# Side-chain changes in a minibinder for a nucleotidyltransferase

The target is a nucleotidyltransferase from the Bacteroidota/Chlorobiota group: MDKKYALNIAKRFSAEIKNIISAENVILFGSYAKGNYHKWSDIDIAIIVKNSNFDYFDIYKKLGAITLKLDTRIEPIIMDRTKDYSGFIESIKKEGIVIRS

The starting binder has 63 residues: GFSLRSIIRRLARELPADEKFLRQLYRAAREYGMPLDEVKSYLSPEQRTRFEEVVREAERRAQ

Co-folded model of the target and the binder:
């Protein structure tokens, strides 16, 4: 039930950001993807981009406005696929739920 | 939501030598009123050195 809600919110979020940032993938990850969420858990959404030819902070400001409209538990994280030095993107792709491809 | 601090920490980890990030970080710190000493606390020694150059350049241009 709560996971179904998180999936719905992630799909709506993915639709809302189309005019803000060109996402290659949108992936729900974290506690909702793992199934160990609770009432106060963030809805972690990875936004994987082909390149980062934008101001990260300007984009995050616009994303914040969307979270206020949809659900303030949304935690958007922009990830440049050419800069996965920590392997974090690889982990998210393995463990997450693809919302947009 | 999410916090500016968490965004800074994540970007610093994922963009260790990215000068564009550091210039964007300086502008954001000024916009949101975050003390530069706090901003530096989230950076590696290499990033901090480069960030201080960014700050000096920006402050020189403001003269």

The site centers on a target helix bearing Tyr56, Phe57 and Tyr60, flanked by a strand around Pro76 and loops carrying Ser52, Phe54 and Lys83. The binder meets it with its N-terminus, its first two helices and the loop linking them.

All structures and outcomes here are model predictions, untested by experiment. Each round makes one change to the parent, the best binder so far.

## The second helix

In round 1, K20Q replaces a lysine that hydrogen-bonds to the backbone of the target's Ser52. Does it leave binding unchanged?

Prediction: No, binding goes up, and this variant becomes the parent. Gln20 keeps that bond and adds others to the target's Phe54 backbone and Lys83. A slim polar side chain that brings no positive charge near Lys83 probably suits this spot.

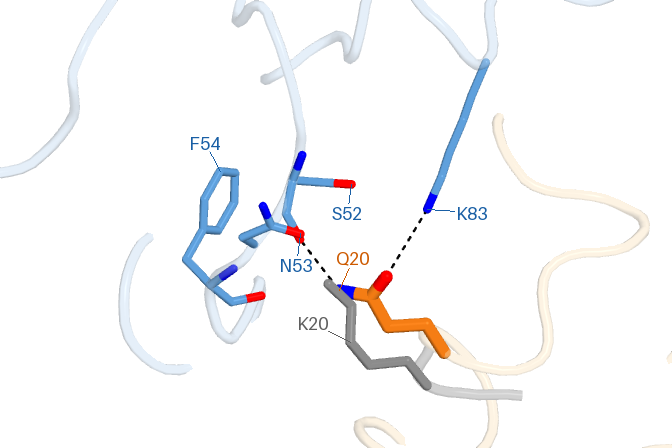
K20Q beside target Ser52, Asn53, Phe54 and Lys83, with the old side chain gray, the new one orange and the target's residues blue. Throughout, dashed lines are the polar contacts of just the one model drawn; the description keeps to bonds found in a majority of the models.

Round 2, Q20D, puts aspartate in place of the glutamine bonded to the target's Ser52, Phe54 and Lys83. True or false: the binder becomes weaker.

Prediction: False; binding barely shifts, and the parent stays. Asp20 makes no lasting contact, so those hydrogen bonds seem dispensable. Its negative charge near Lys83 may compensate.

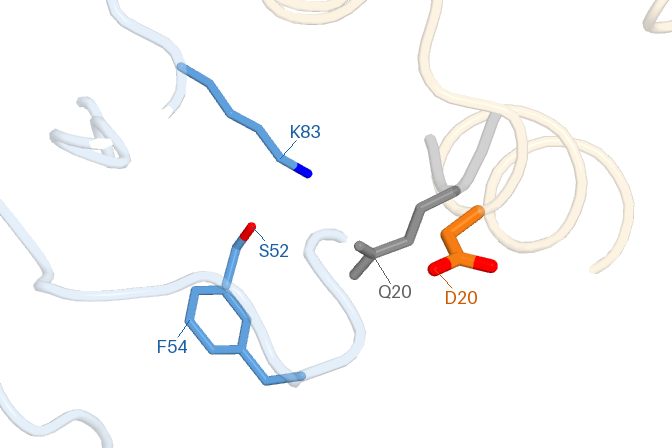
Q20D with target Ser52, Phe54 and Lys83.

Round 3, Q24N, shortens a glutamine that bonds to the target's Phe54 and Tyr56 backbone and rests against Asp55 and Phe57. Would this variant lose grip?

Prediction: Yes, its grip would loosen greatly, so it is dropped. No reliable bound arrangement emerges. Asparagine keeps the amide but probably cannot reach the backbone.

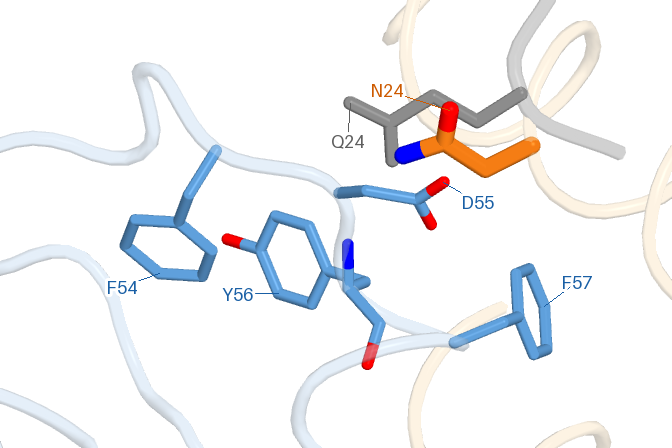
Q24N with target Phe54, Asp55, Tyr56 and Phe57.

Round 4, Q20H, sets a ring where glutamine links the target's Ser52, Phe54 and Lys83. Put plainly, does it help or harm binding?

Prediction: It harms binding badly and is set aside. His20 keeps only the Phe54 backbone bond. Since aspartate is tolerated with none, the ring's bulk is a likelier cause than the missing bonds.

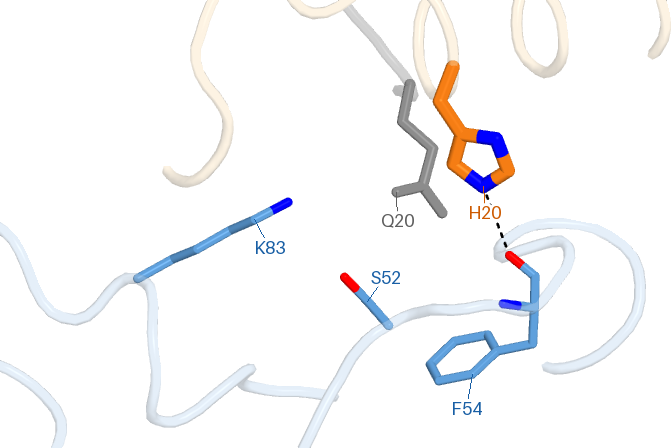
Q20H with target Ser52, Phe54 and Lys83.

Round 5, Q24K, swaps the amide bonded to the target's Phe54 and Tyr56 backbone for an amine. How does it look for binding?

Prediction: Poor; binding deteriorates sharply, and Gln24 stays. The complex cannot be modelled with confidence. Lysine can donate hydrogen bonds but not accept them, and the backbone may need both.

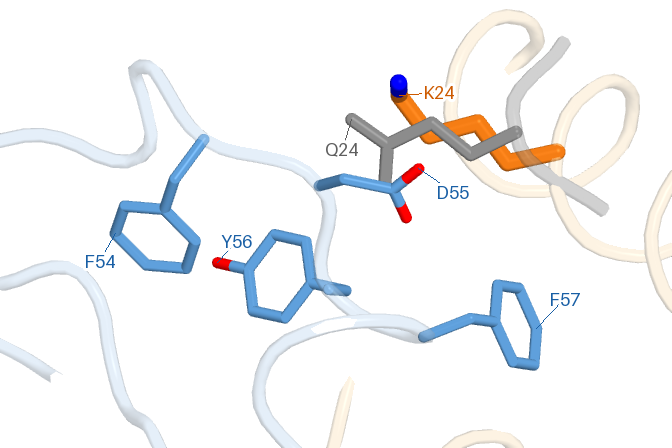
Q24K with target Phe54, Asp55, Tyr56 and Phe57.

Round 6, F21I, replaces a ring lying against the target's Phe57. Is binding unchanged?

Prediction: No, it falls steeply, and the change is discarded. The binder finds no convincing placement. Isoleucine is hydrophobic too, but probably cannot stand in for a broad aromatic face.

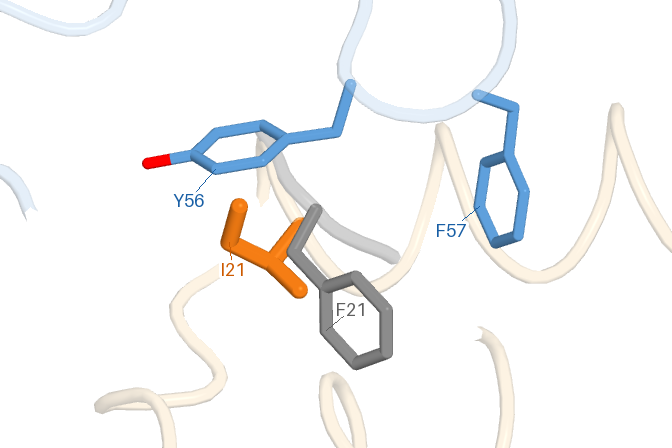
F21I with target Tyr56 and Phe57.

Round 7, Q20L, exchanges the amide contacting the target's Ser52, Phe54 and Lys83 for a hydrocarbon. True or false: this weakens the binder.

Prediction: True, it becomes much weaker, and Gln20 remains. How it would dock is uncertain. A branched, nonpolar group likely sits badly among backbone polar groups and a lysine.

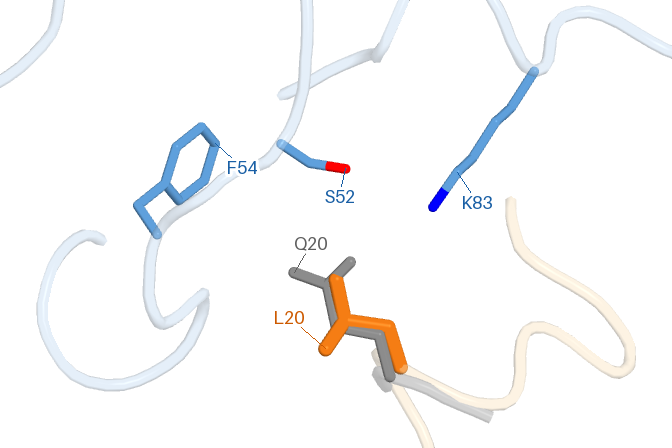
Q20L with target Ser52, Phe54 and Lys83.

## The N-terminus

Round 8, G1K, adds a side chain to a glycine that only grazes the target's Thr72 and Glu75. Would the binder lose grip?

Prediction: No, its grip stays about the same, and the parent is retained. Lys1 merely brushes the same residues, perhaps because the chain end is too mobile to hold a salt bridge.

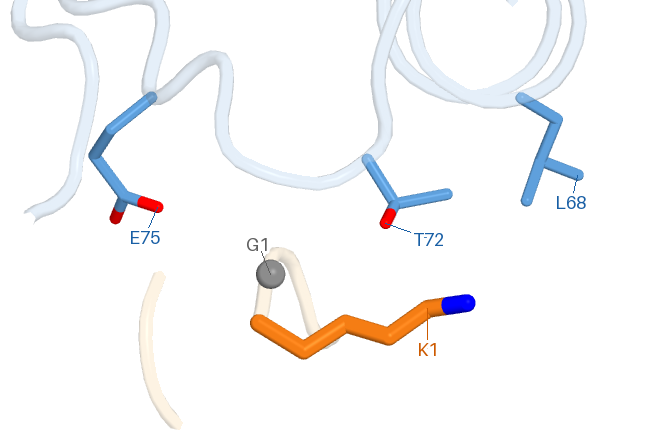
G1K with target Leu68, Thr72 and Glu75.

Round 9, F2H, alters a ring nestled among the target's Tyr60, Leu63, Gly64, Thr67 and Pro76. Does it help or harm?

Prediction: It harms binding severely and is not kept. His2 hydrogen-bonds to the target's Thr67 and Ile74 backbone but packs only against Thr67. Polar bonds apparently cannot repay the lost hydrophobic contact.

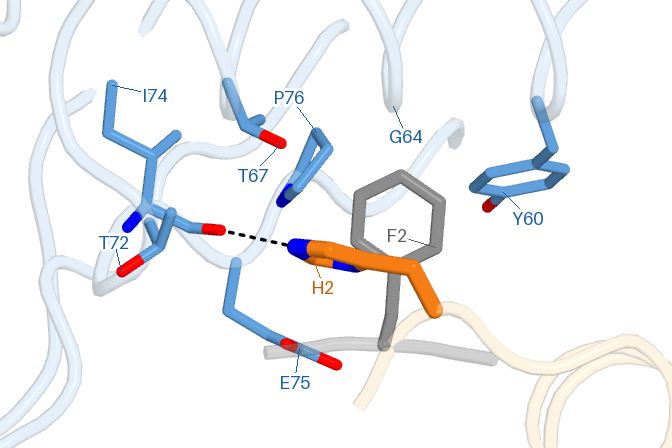
F2H with target Tyr60, Gly64, Thr67, Thr72, Ile74, Glu75 and Pro76.

## The linking loop and its neighbors

Round 10, D18T, replaces an aspartate that forms a salt bridge with the target's Lys83. How does binding look?

Prediction: Poor; it declines greatly, so Asp18 stays. No dependable complex is found. Neutral threonine cannot form the bridge, and may also disturb the turn into the binder's second helix.

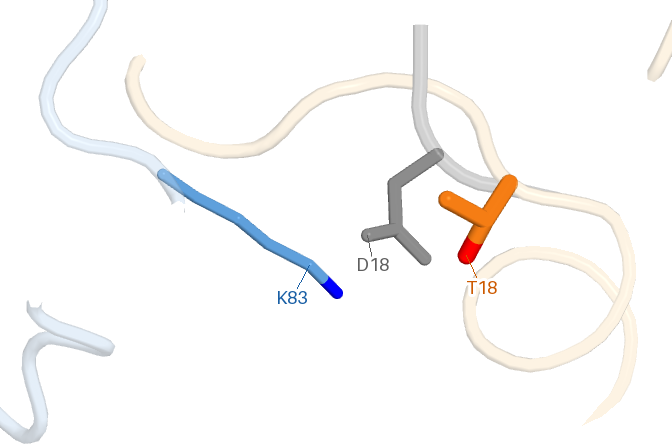
D18T with target Lys83.

Round 11, Q24Y, puts an aromatic ring where glutamine bonds to the target's Phe54 and Tyr56 backbone. Does binding stay the same?

Prediction: No, it drops a long way, and the variant is abandoned. Again no trustworthy placement appears. All three replacements fare alike, suggesting that both glutamine's length and its amide matter.

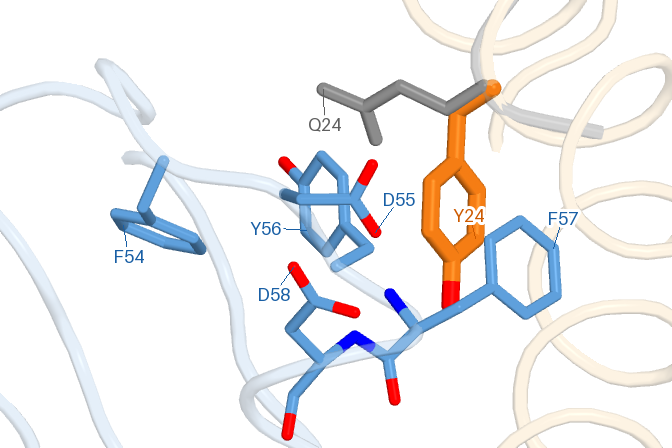
Q24Y laid onto the parent's pose, with target Phe54, Asp55, Tyr56, Phe57 and Asp58.

Round 12, L25I, rearranges a side chain touching the target's Phe57. True or false: the binder gets weaker.

Prediction: True, far weaker, so Leu25 is retained. The bound structure is left unresolved. Branching closer to the backbone may spoil the fit to Phe57 or the binder's own helix packing.

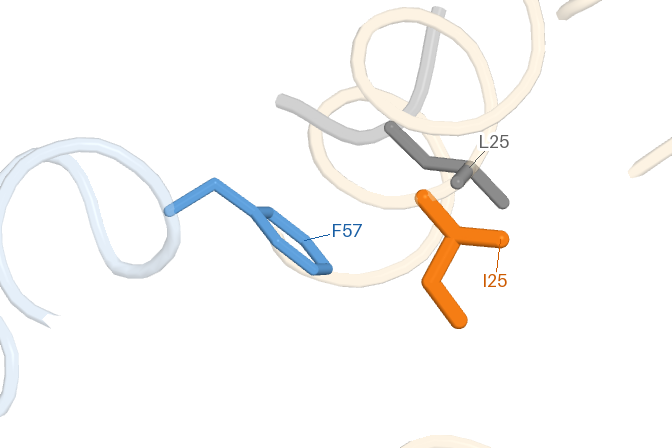
L25I with target Phe57.

Round 13, L15I, makes the same swap at a loop leucine resting on the target's Tyr56 and Lys83. Would this variant lose grip?

Prediction: Yes, its grip would loosen considerably, and the parent stands. Ile15 touches Tyr56 but not Lys83, while the binder's Pro16 picks up the target's Tyr85. These small shifts do not explain so large a loss.

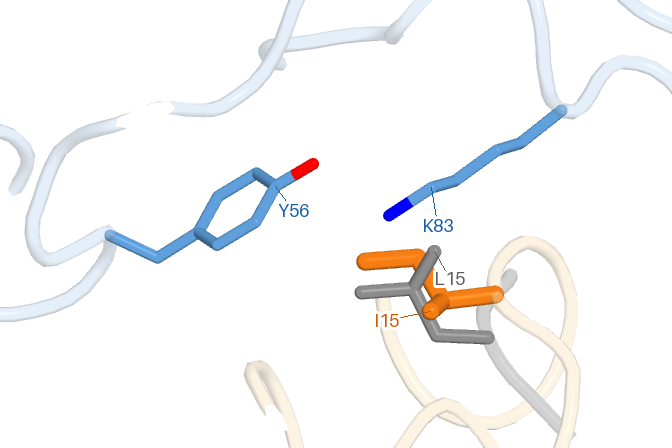
L15I with target Tyr56 and Lys83.

## The first helix and the aromatic face

Round 14, E14Q, neutralizes a glutamate that has no persistent contact with the target. Plainly, does that help or harm?

Prediction: It helps, and this variant is the new parent. Gln14 bonds to the backbone of the target's Ile78, although the binder's Arg10 stops packing against Glu75 and Ile77 on that strand. An amide can donate to backbone carbonyls, which a carboxylate cannot, and is probably easier to bury.

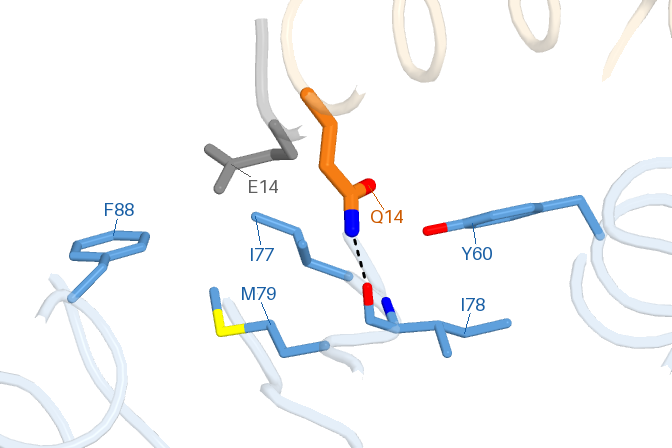
E14Q with target Tyr60, Ile77, Ile78, Met79 and Phe88.

Round 15, F21L, substitutes leucine for the ring against the target's Phe57. What is the outlook for binding?

Prediction: Poor; binding worsens greatly, and Phe21 stays. Leu21 contacts the target's Tyr56 instead, the binder's Leu15 loses Tyr56, and its Gln20 lets go of Phe54 and Lys83. As with isoleucine, the ring seems needed to hold this region in place.

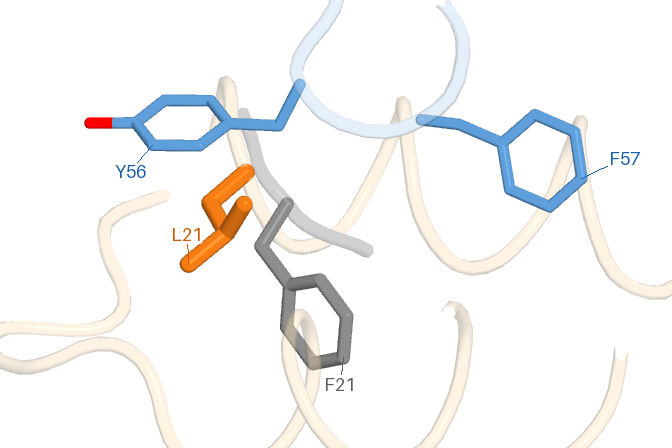
F21L with target Tyr56 and Phe57.

Round 16, F2W, enlarges the ring among the target's Tyr60, Leu63, Gly64, Thr67 and Pro76. Does it leave binding unchanged?

Prediction: No, binding rises substantially, and the change is carried forward. Trp2 touches the same residues, probably filling the hollow over Gly64 more completely. The binder's Arg13 gains a salt bridge to the target's Glu75, and its Gln14 moves from the Ile78 backbone to that of Pro76 and packs against Tyr60.

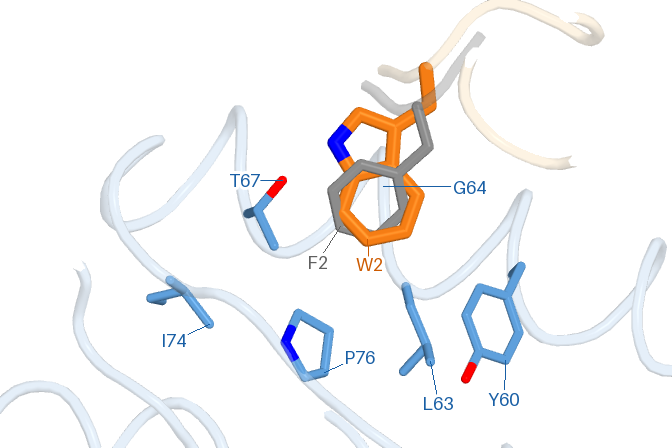
F2W with target Tyr60, Leu63, Gly64, Thr67, Ile74 and Pro76.

Round 17, L15A, trims a leucine that now touches only the target's Tyr56. True or false: the binder weakens.

Prediction: True, it weakens greatly, and Leu15 is kept. Ala15 has no stable contact, and the binder's Trp2, Gln14 and Gln20 each lose one, though its Tyr32 bonds to the target's Lys61. Together with isoleucine's result, this suggests that leucine's size and shape both matter.

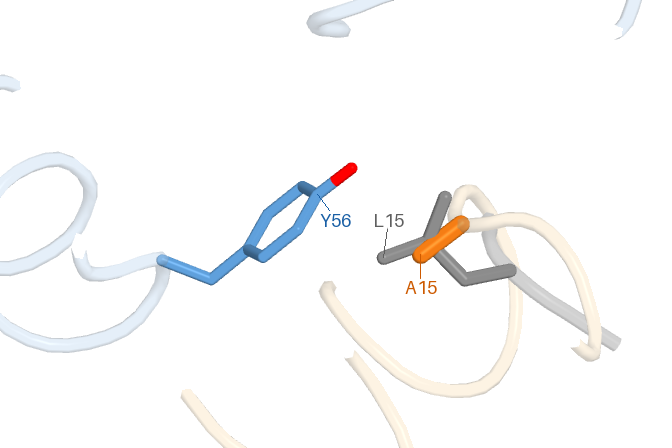
L15A with target Tyr56.

## The whole interface

The best design combines K20Q, E14Q and F2W, and is predicted to bind far better than the start, with a confidently modelled interface: GWSLRSIIRRLARQLPADEQFLRQLYRAAREYGMPLDEVKSYLSPEQRTRFEEVVREAERRAQ

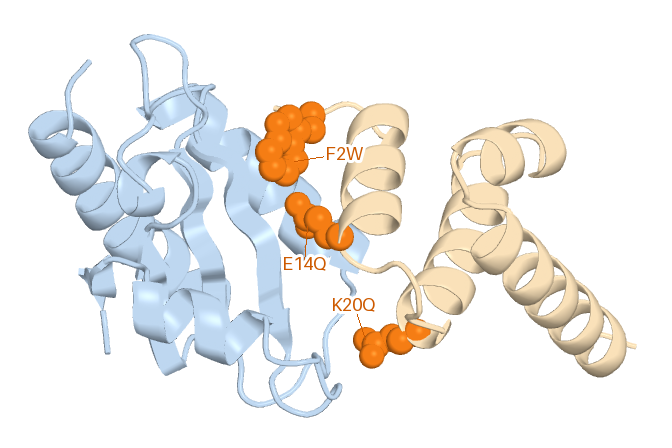
The final complex, with the target pale blue, the binder pale orange and the changed side chains as orange spheres.

The predictions favor hydrophobic cover for the target's Tyr56, Phe57 and Tyr60. On the binder, that means phenylalanine at 21 and leucine at 15 and 25, supported by the untested Leu4, Ile7, Ile8, Leu11 and Ala28. The hollow by the target's Gly64 favors a large hydrophobic ring at binder position 2, with tryptophan the best tried.

Around this core, the predictions favor binder glutamines at 14 and 24 to meet exposed target backbone, aspartate at 18 to pair with the target's Lys83, and glutamine or aspartate at 20. Position 1 accepts glycine or lysine. They argue against histidine at 2, histidine or leucine at 20, replacing Gln24 or Asp18, and shrinking or rebranching the hydrophobic side chains at 15, 21 and 25.